# Lysine N-acyltransferase MbtK: reading a nanobody interface one substitution at a time

The target is the lysine N-acyltransferase MbtK.

Target sequence: MITWRRVTEADFPLLREWLARPHVARWWQQDTSPEGVARDFGPAARGEEPFEDLMVLLDGTPVALVQRSRFADCPAYADELAAQVALPEGAVTIDYLIGDPALTGQGLGPRIVRALVAATWTDHPGATAVVVPVNVANRPSWRALEKAGLRRVGTADLDPDNPADGRDHYVYRVDRPSGSDGRQAATGPA

Starting nanobody, numbered sequentially along the chain: DVQLQESGGGSVQAGGSLTLSCTASGLVYRINRMGWYRQAPGKERELIATILSNGNIYYKDSVQGRFIITRDNTGDNTKSTVTLQMNRLKPEDTAVYYCNTRTRHPRYSTWGQGTRVTVSS

Structure prediction before any mutation:
Amino acid sequence: MITWRRVTEADFPLLREWLARPHVARWWQQDTSPEGVARDFGPAARGEEPFEDLMVLLDGTPVALVQRSRFADCPAYADELAAQVALPEGAVTIDYLIGDPALTGQGLGPRIVRALVAATWTDHPGATAVVVPVNVANRPSWRALEKAGLRRVGTADLDPDNPADGRDHYVYRVDRPSGSDGRQAATGPA
Amino acid sequence: DVQLQESGGGSVQAGGSLTLSCTASGLVYRINRMGWYRQAPGKERELIATILSNGNIYYKDSVQGRFIITRDNTGDNTKSTVTLQMNRLKPEDTAVYYCNTRTRHPRYSTWGQGTRVTVSS
């Protein structure tokens, strides 16, 4: 059973452990000191920034981190990407890591991506698409996006998270469903 | 936003040394990675060195042992400076050198205007 909640400061020790693990550090290349994690996750956890750090739970146990952001809140990143591929107004992006290496390669990634994409249409009524750049070297990650139903729409030259990697990224996209469930017709509070 | 101020370029004879400096201001407490790229005429921009906020360093093989990157992470969160000491310079090191900063969350890169380095034989 996949559920999620917002990351709080109580989660930072676990995030430090996950970010330091080789299968995560290979791609994220992040400062894993207490100060680094507090810098990178603290403002959103305190509600000071509009970014979403989500702790993903499998049967109640924390297993993954999802980062979700609107491109409107990341204008420099949005401009860099939009110069190379179509980036619709209302685009949202996600990135994720699985904390336990034993859980990788077992279909958990596509399940998480599928669930968070579906949730995005409800959580962000203005969202028009989910657009995800992934380094071409990260085959497990971009394969998981394909299995989750995102399509490759191009390639972008972007600065890699790991400086040892090349600059080519595949760009994956899924659009908000149209038709009967594409409308924003939900009743609000009376 | 982050603003970058680069200095230190110029011309030097082969075997010489040169120091590049880059000072970031603005939202510097969010900068996870600082580094240097270069672009030789007719070539793609290539990464040459990076340094994380915790001091972890990456060098491209072609500069390993000759170039030294350092980062001042001290103090008051108003500025962060990265320095590239380039030793035993070769004509192949001739390029425009770009300071780069990167935040992780949100993911954002800032580029300097570029600093020309010319190494004559």

No binding was measured here: every structure and every outcome below is a computed prediction.

## 1. Y29->K and R102->H

This variant changed Y29 in CDR1 and R102 in CDR3, and it scored level with the starting design, which stayed the incumbent. R102 had paired its charge with the target's D159 and D161; H102 kept only a hydrogen bond to D161. K29 settled against the target's R39, where Y29 had made only light contact. Elsewhere, the binder's R107 and S109 gained hydrogen bonds at D159, which may have offset the lost charge pairs.

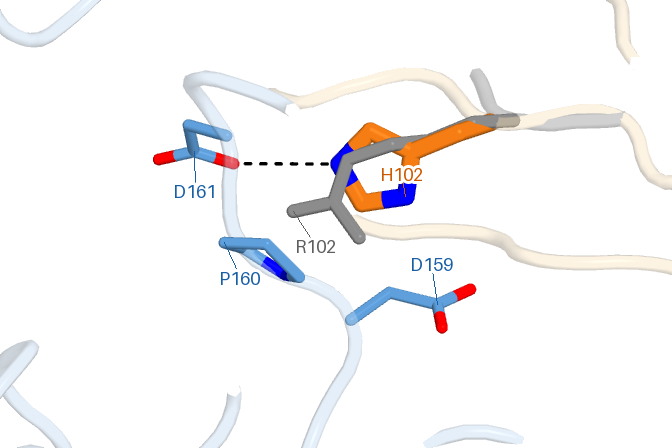
Close-up of R102->H, with the old side chain in gray, the new one in orange and the target's D159, P160 and D161 in blue. Throughout, dashed lines are the polar contacts of just the one model drawn; the text follows the consensus of the predictions, so the two can differ.

## 2. R107->L

Replacing R107, in CDR3, left computed binding essentially unchanged, so the starting design remained the incumbent. The arginine had rested against the target's Y77 and formed a salt bridge with D161. L107 gave up the salt bridge but kept the contact with Y77. A nonpolar side chain suits an aromatic neighbor, which may be why the lost charge cost so little.

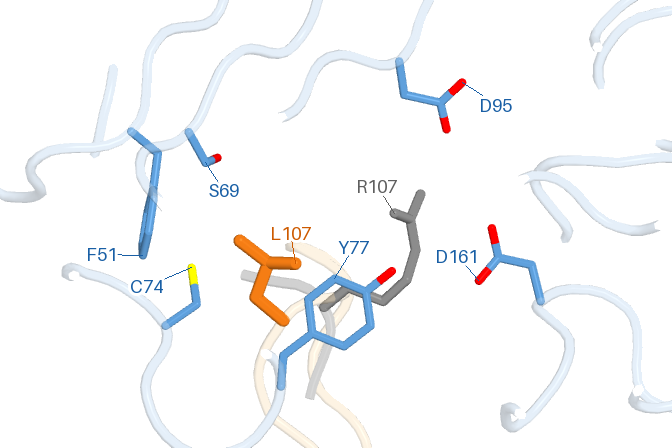
Close-up of R107->L near the target's Y77, C74 and D161.

## 3. N32->L, N54->D, Y58->D and N100->L

With changes in all three CDRs, this variant was inferior by the score, and none of its substitutions was kept. The binder moved on the target. L32 came to lie against the target's D161, D54 lost the contact N54 had made with D31, and D58 gave up P163 and A164 for a glancing contact with R167. L100 merely brushed A76. Leucine offers an aspartate no charge or hydrogen bond, a plausible part of the loss, but the four changes cannot be separated.

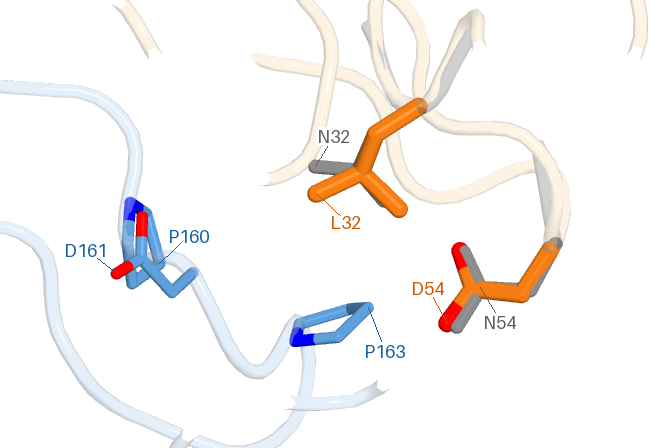
Close-up of N32->L and N54->D near the target's P160, D161 and P163, with the old binder laid onto the new pose.

## 4. L52->Y and R104->I

Computed binding went down sharply for this pair, one change in CDR2 and one in CDR3, and the incumbent stood. L52 had touched the target's Q29 only lightly. R104 did far more: it lay against W28, Q30 and D161 and made salt bridges with D95 and D161. The model gave no reliable placement for the variant, so its new contacts cannot be read. Isoleucine is shorter than arginine and uncharged, which may have contributed, though L52->Y came with it.

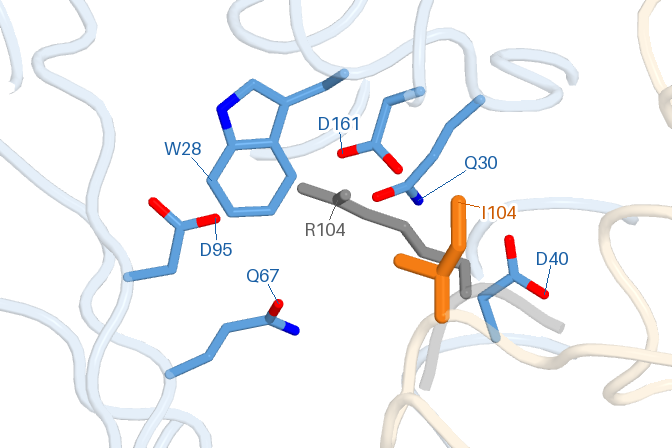
Close-up of R104->I, with the target's W28, Q30, D95 and D161 among the residues drawn.

## 5. N32->K and P106->F

This variant, altered in CDR1 and CDR3, came out inferior by the score, and the starting design was retained. K32 gained a hydrogen bond to the backbone of the target's W28. F106 kept P106's contacts with F51 and C74 and added Y77. Yet the binder shifted, and its R104 lost both salt bridges, to D95 and D161. The extra aromatic contact probably did not repay those lost charge pairs.

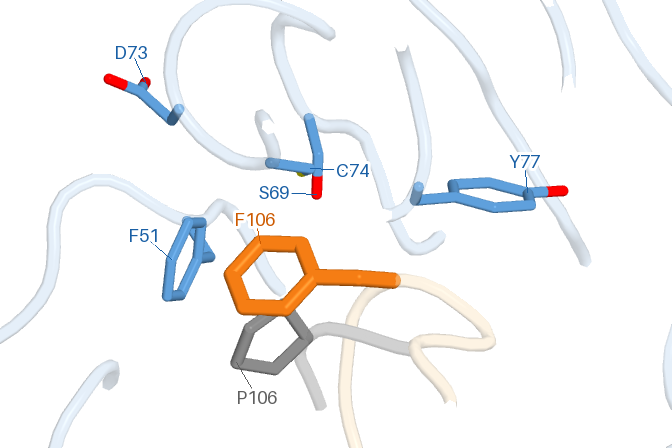
Close-up of P106->F beside the target's F51, C74 and Y77.

## 6. Y29->Q, R30->G, N100->K and R104->M

Four substitutions, two in CDR1 and two in CDR3, produced a score on par with the incumbent's, so nothing was carried forward. G30 lost R30's salt bridge with the target's E49, and Q29 made only slight contacts. M104 gave up R104's charge pairs but still lay against Q30 and D161. K100 formed a salt bridge with D159, while the binder's R102 lost its own there. That new charge pair may have balanced some of the losses.

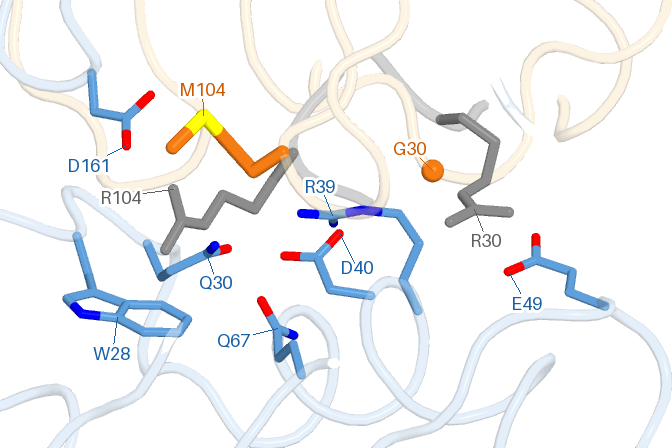
Close-up of R104->M and R30->G, with the target's Q30, E49 and D161 among the residues drawn.

## 7. N32->A and S109->G

Here one CDR1 residue and one CDR3 residue were trimmed, and the variant was far inferior by the score; the incumbent was unchanged. N32 had lightly touched the target's Q29, Q30, D31 and D40, and S109 had grazed D159. No trustworthy pose emerged for the variant. Such modest starting contacts do not explain so large a drop, and the two changes were never separated.

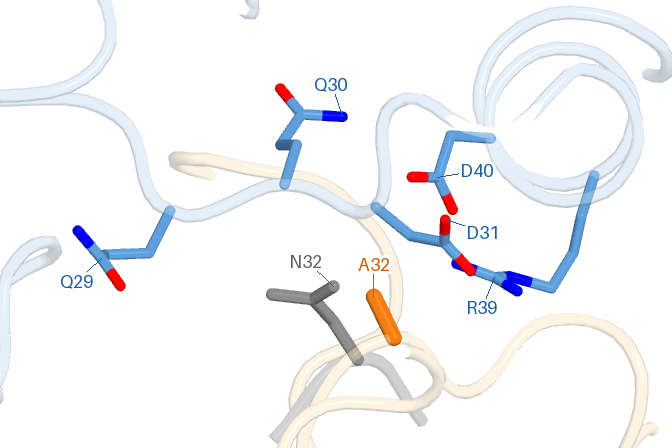
Close-up of N32->A near the target's Q29, Q30, D31 and D40.

## 8. T50->E and R104->G

This combination of a CDR2 and a CDR3 substitution cost a great deal of computed binding, and the starting design stayed in place. T50 had only skimmed the target's P163, whereas R104 held W28, Q30, D95 and D161. Again the model could not place the variant with confidence. Glycine has no side chain with which to replace any of R104's contacts, a likely contributor, although E50 may have mattered too.

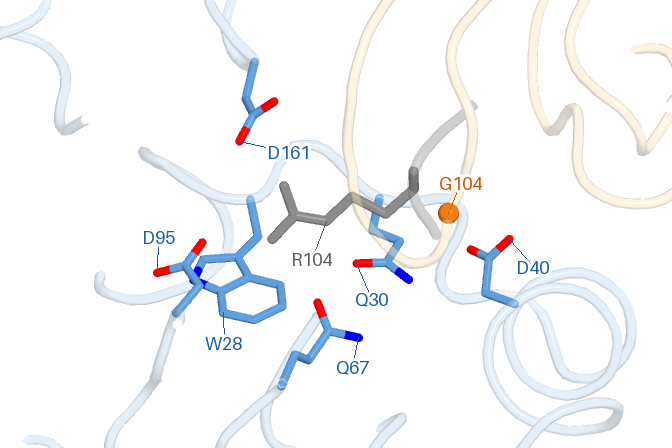
Close-up of R104->G, with the target's W28, Q30, D95 and D161 among the residues drawn.

## 9. Y58->D

Changed alone, this CDR2 position made little difference to the score, and the incumbent held. Y58 had lain against the target's P163 and A164; D58 kept no lasting contact. The binder's Y37 and R102 also lost their links to D159. In return, R33 moved against P163, R107 against D161, and S109 gained a hydrogen bond to D159. These gains may have made up for the losses.

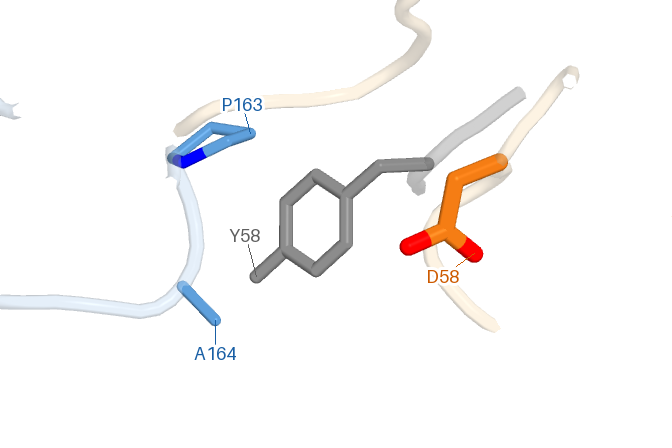
Close-up of Y58->D beside the target's P163 and A164.

## 10. Y108->L and S109->E

Computed binding went up with this CDR3 pair, and both substitutions were carried forward in a new incumbent. L108 exchanged Y108's contact with the target's A76 for light touches on D73 and C74. E109 sat near E80 and D159, all three negatively charged. The binder's R33 and R102 lost backbone hydrogen bonds, while R30 and R107 gained others, to R39 and D159. The contacts do not explain the improvement, and neither change can claim it alone.

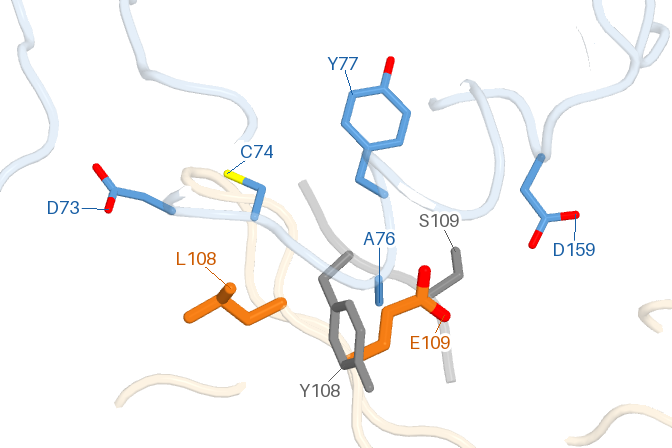
Close-up of Y108->L and S109->E, with the target's D73, C74, A76 and D159 among the residues drawn.

## 11. H105->R

On the new incumbent, this single CDR3 substitution was inferior by the score and was not kept. H105 had hydrogen-bonded to the target's D53 and Q67. R105 made a salt bridge with D53 and lay against F51, and the binder's R33 gained a salt bridge with D159. Against that, R30 lost its hydrogen bond to the backbone of R39, and Y37 lost its contacts with D159. Arginine's charge suits D53, so the contacts alone do not account for the result.

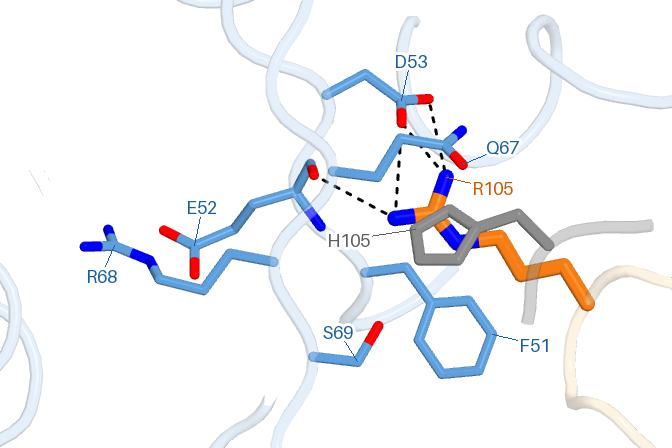
Close-up of H105->R, with the target's F51, D53 and Q67 among the residues drawn.

## 12. R102->Q

Computed binding fell steeply when this CDR3 arginine was replaced, and the incumbent remained. R102 had made a salt bridge with the target's D159; Q102 managed only a hydrogen bond to it, and the binder settled differently. Losing the positive charge is a plausible cause. Still, H102 had been tolerated earlier, in another background and alongside an added lysine.

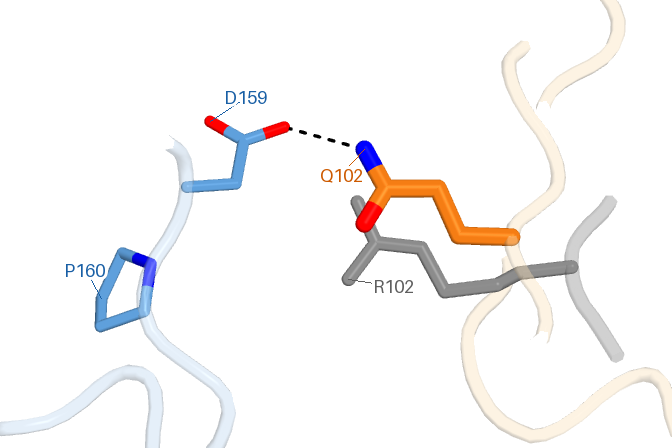
Close-up of R102->Q beside the target's D159 and P160.

## 13. L52->N

By itself, this CDR2 substitution was inferior by the score, leaving the incumbent as it was. L52 had only skimmed the target's Q29 and Q30, while N52 formed a hydrogen bond to Q29. The binder shifted, however, and its neighboring S53 lost hydrogen bonds to D31 and R39, keeping one to the backbone of D31. The new polar contact probably did not cover the cost of that rearrangement.

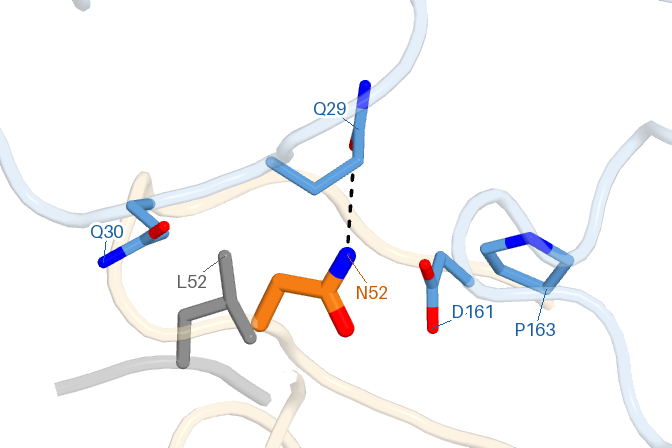
Close-up of L52->N, with the target's Q29 and Q30 among the residues drawn.

## 14. L52->N, T103->I, H105->R and E109->K

This variant was superior by the score, and all four substitutions, one in CDR2 and three in CDR3, entered the new incumbent. K109 replaced a negative charge with a positive one and made salt bridges with the target's E80 and D159, though it also lay near the positive R167. R105 again paired with D53 and touched F51. N52 made only light contact with Q29, and I103 had no lasting contact. The charge reversal at 109 suits its acidic neighbors and may have helped, but the gain belongs to the set.

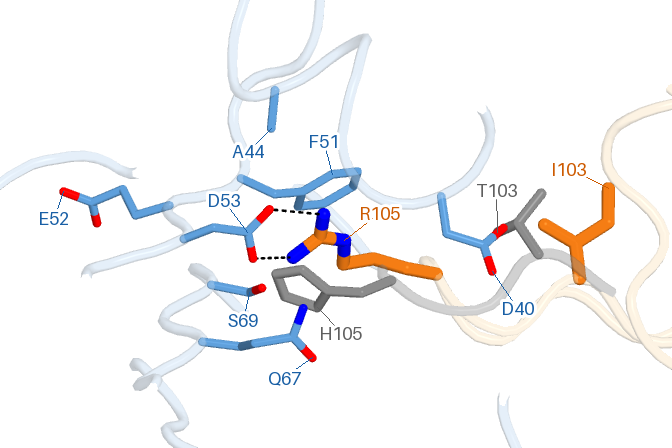
Close-up of H105->R and T103->I, with the target's F51, D53 and Q67 among the residues drawn.

## 15. N54->D

Computed binding went up again with this lone CDR2 change, and D54 was carried forward. The residue stayed against the target's D31, as N54 had, but now placed one negative charge near another. The binder's R33 also lost a hydrogen bond to the backbone of P160. Neither change would be expected to help, so the contacts leave this improvement unexplained.

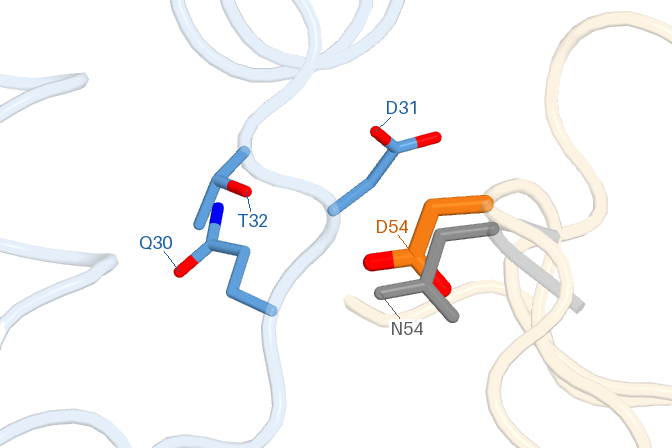
Close-up of N54->D near the target's Q30, D31 and T32.

## 16. R104->K and R107->S

This CDR3 pair was inferior by the score, and the incumbent kept both arginines. R104 had been in contact with the target's W28 and Q30; K104 turned to E49 and F51 instead, with a salt bridge to E49. S107 still touched Y77 but lost R107's salt bridge with D161. As the binder shifted, its R105 left D53 and F51. Keeping a positive charge at 104 was probably not enough once the neighboring contacts had been disturbed.

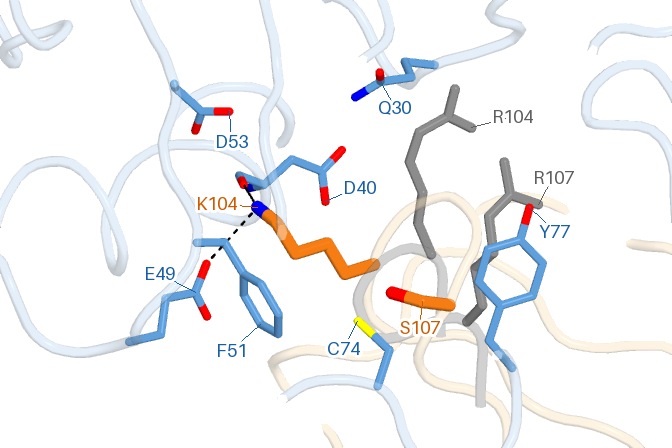
Close-up of R104->K and R107->S, with the target's Q30, E49, F51, D53 and Y77 among the residues drawn.

## 17. R30->W, S53->Q, Y58->D and R105->L

With substitutions across all three CDRs, this variant was far inferior by the score, and none was adopted. The incumbent's R30 paired with the target's E49, S53 hydrogen-bonded to D31 and R39, Y58 lay against P163 and A164, and R105 paired with D53. No dependable pose was predicted for the replacements. Removing two positive charges that faced acidic residues may have contributed, but the four effects cannot be untangled.

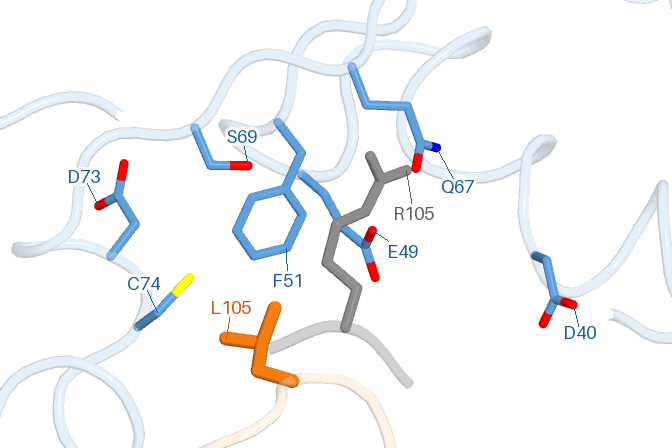
Close-up of R105->L, with the variant laid onto the earlier design's pose and the target's D40, E49 and F51 among the residues drawn.

## The overall best design

The best design is the variant from section 15. It carries L52->N, N54->D, T103->I, H105->R, Y108->L and S109->K relative to the start, and its computed binding is far superior to the starting design's.

Final nanobody: DVQLQESGGGSVQAGGSLTLSCTASGLVYRINRMGWYRQAPGKERELIATINSDGNIYYKDSVQGRFIITRDNTGDNTKSTVTLQMNRLKPEDTAVYYCNTRIRRPRLKTWGQGTRVTVSS

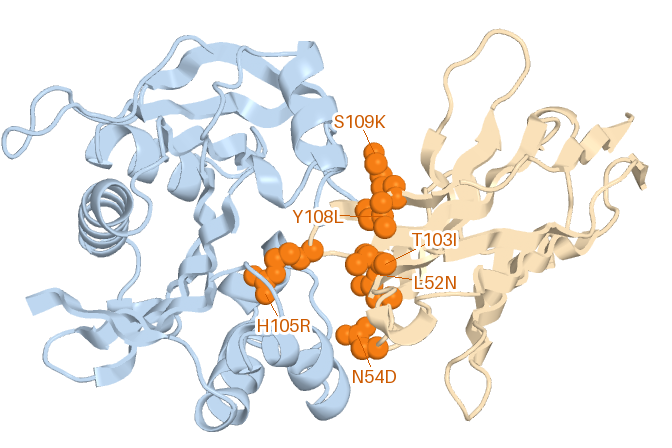
The whole final complex, with the target in pale blue, the binder in pale orange and the side chains that differ from the start as orange spheres.

## What this target wants from a binder

The predictions favor positive side chains facing the target's acidic residues. In the final model, R30 pairs with E49, R105 with D53, R102 and R107 with D161, and K109 with E80 and D159. The support is uneven. R102 has the clearest case, since glutamine alone was far inferior. R105 was inferior alone and succeeded only within a set, as did K109, which was never tested alone. R30 was never isolated, and glycine there was tolerated in company.

Position 104 favors a long side chain that can lie along W28 and Q30. Arginine served best; methionine was tolerated within a set, while isoleucine, glycine and lysine all appeared in losing pairs. At 107, arginine or leucine can cover Y77. P106 suits the area around C74, and its one replacement, phenylalanine, lost in a pair.

In CDR2, aspartate at 54 is favored in the final background, for reasons the contacts do not show. S53 reaches D31 and R39 and is worth keeping, though it was never tested alone. Y58 covers P163 and A164, yet losing it alone cost little. N32 is best left alone: leucine, lysine and alanine all fell short there, always alongside other changes.

The predictions advise against removing several arginines at once, or trimming R104 to a short side chain. They also advise against judging a substitution by its new contact alone: N52 and R105 each gained one and still scored lower, until they were combined with other changes.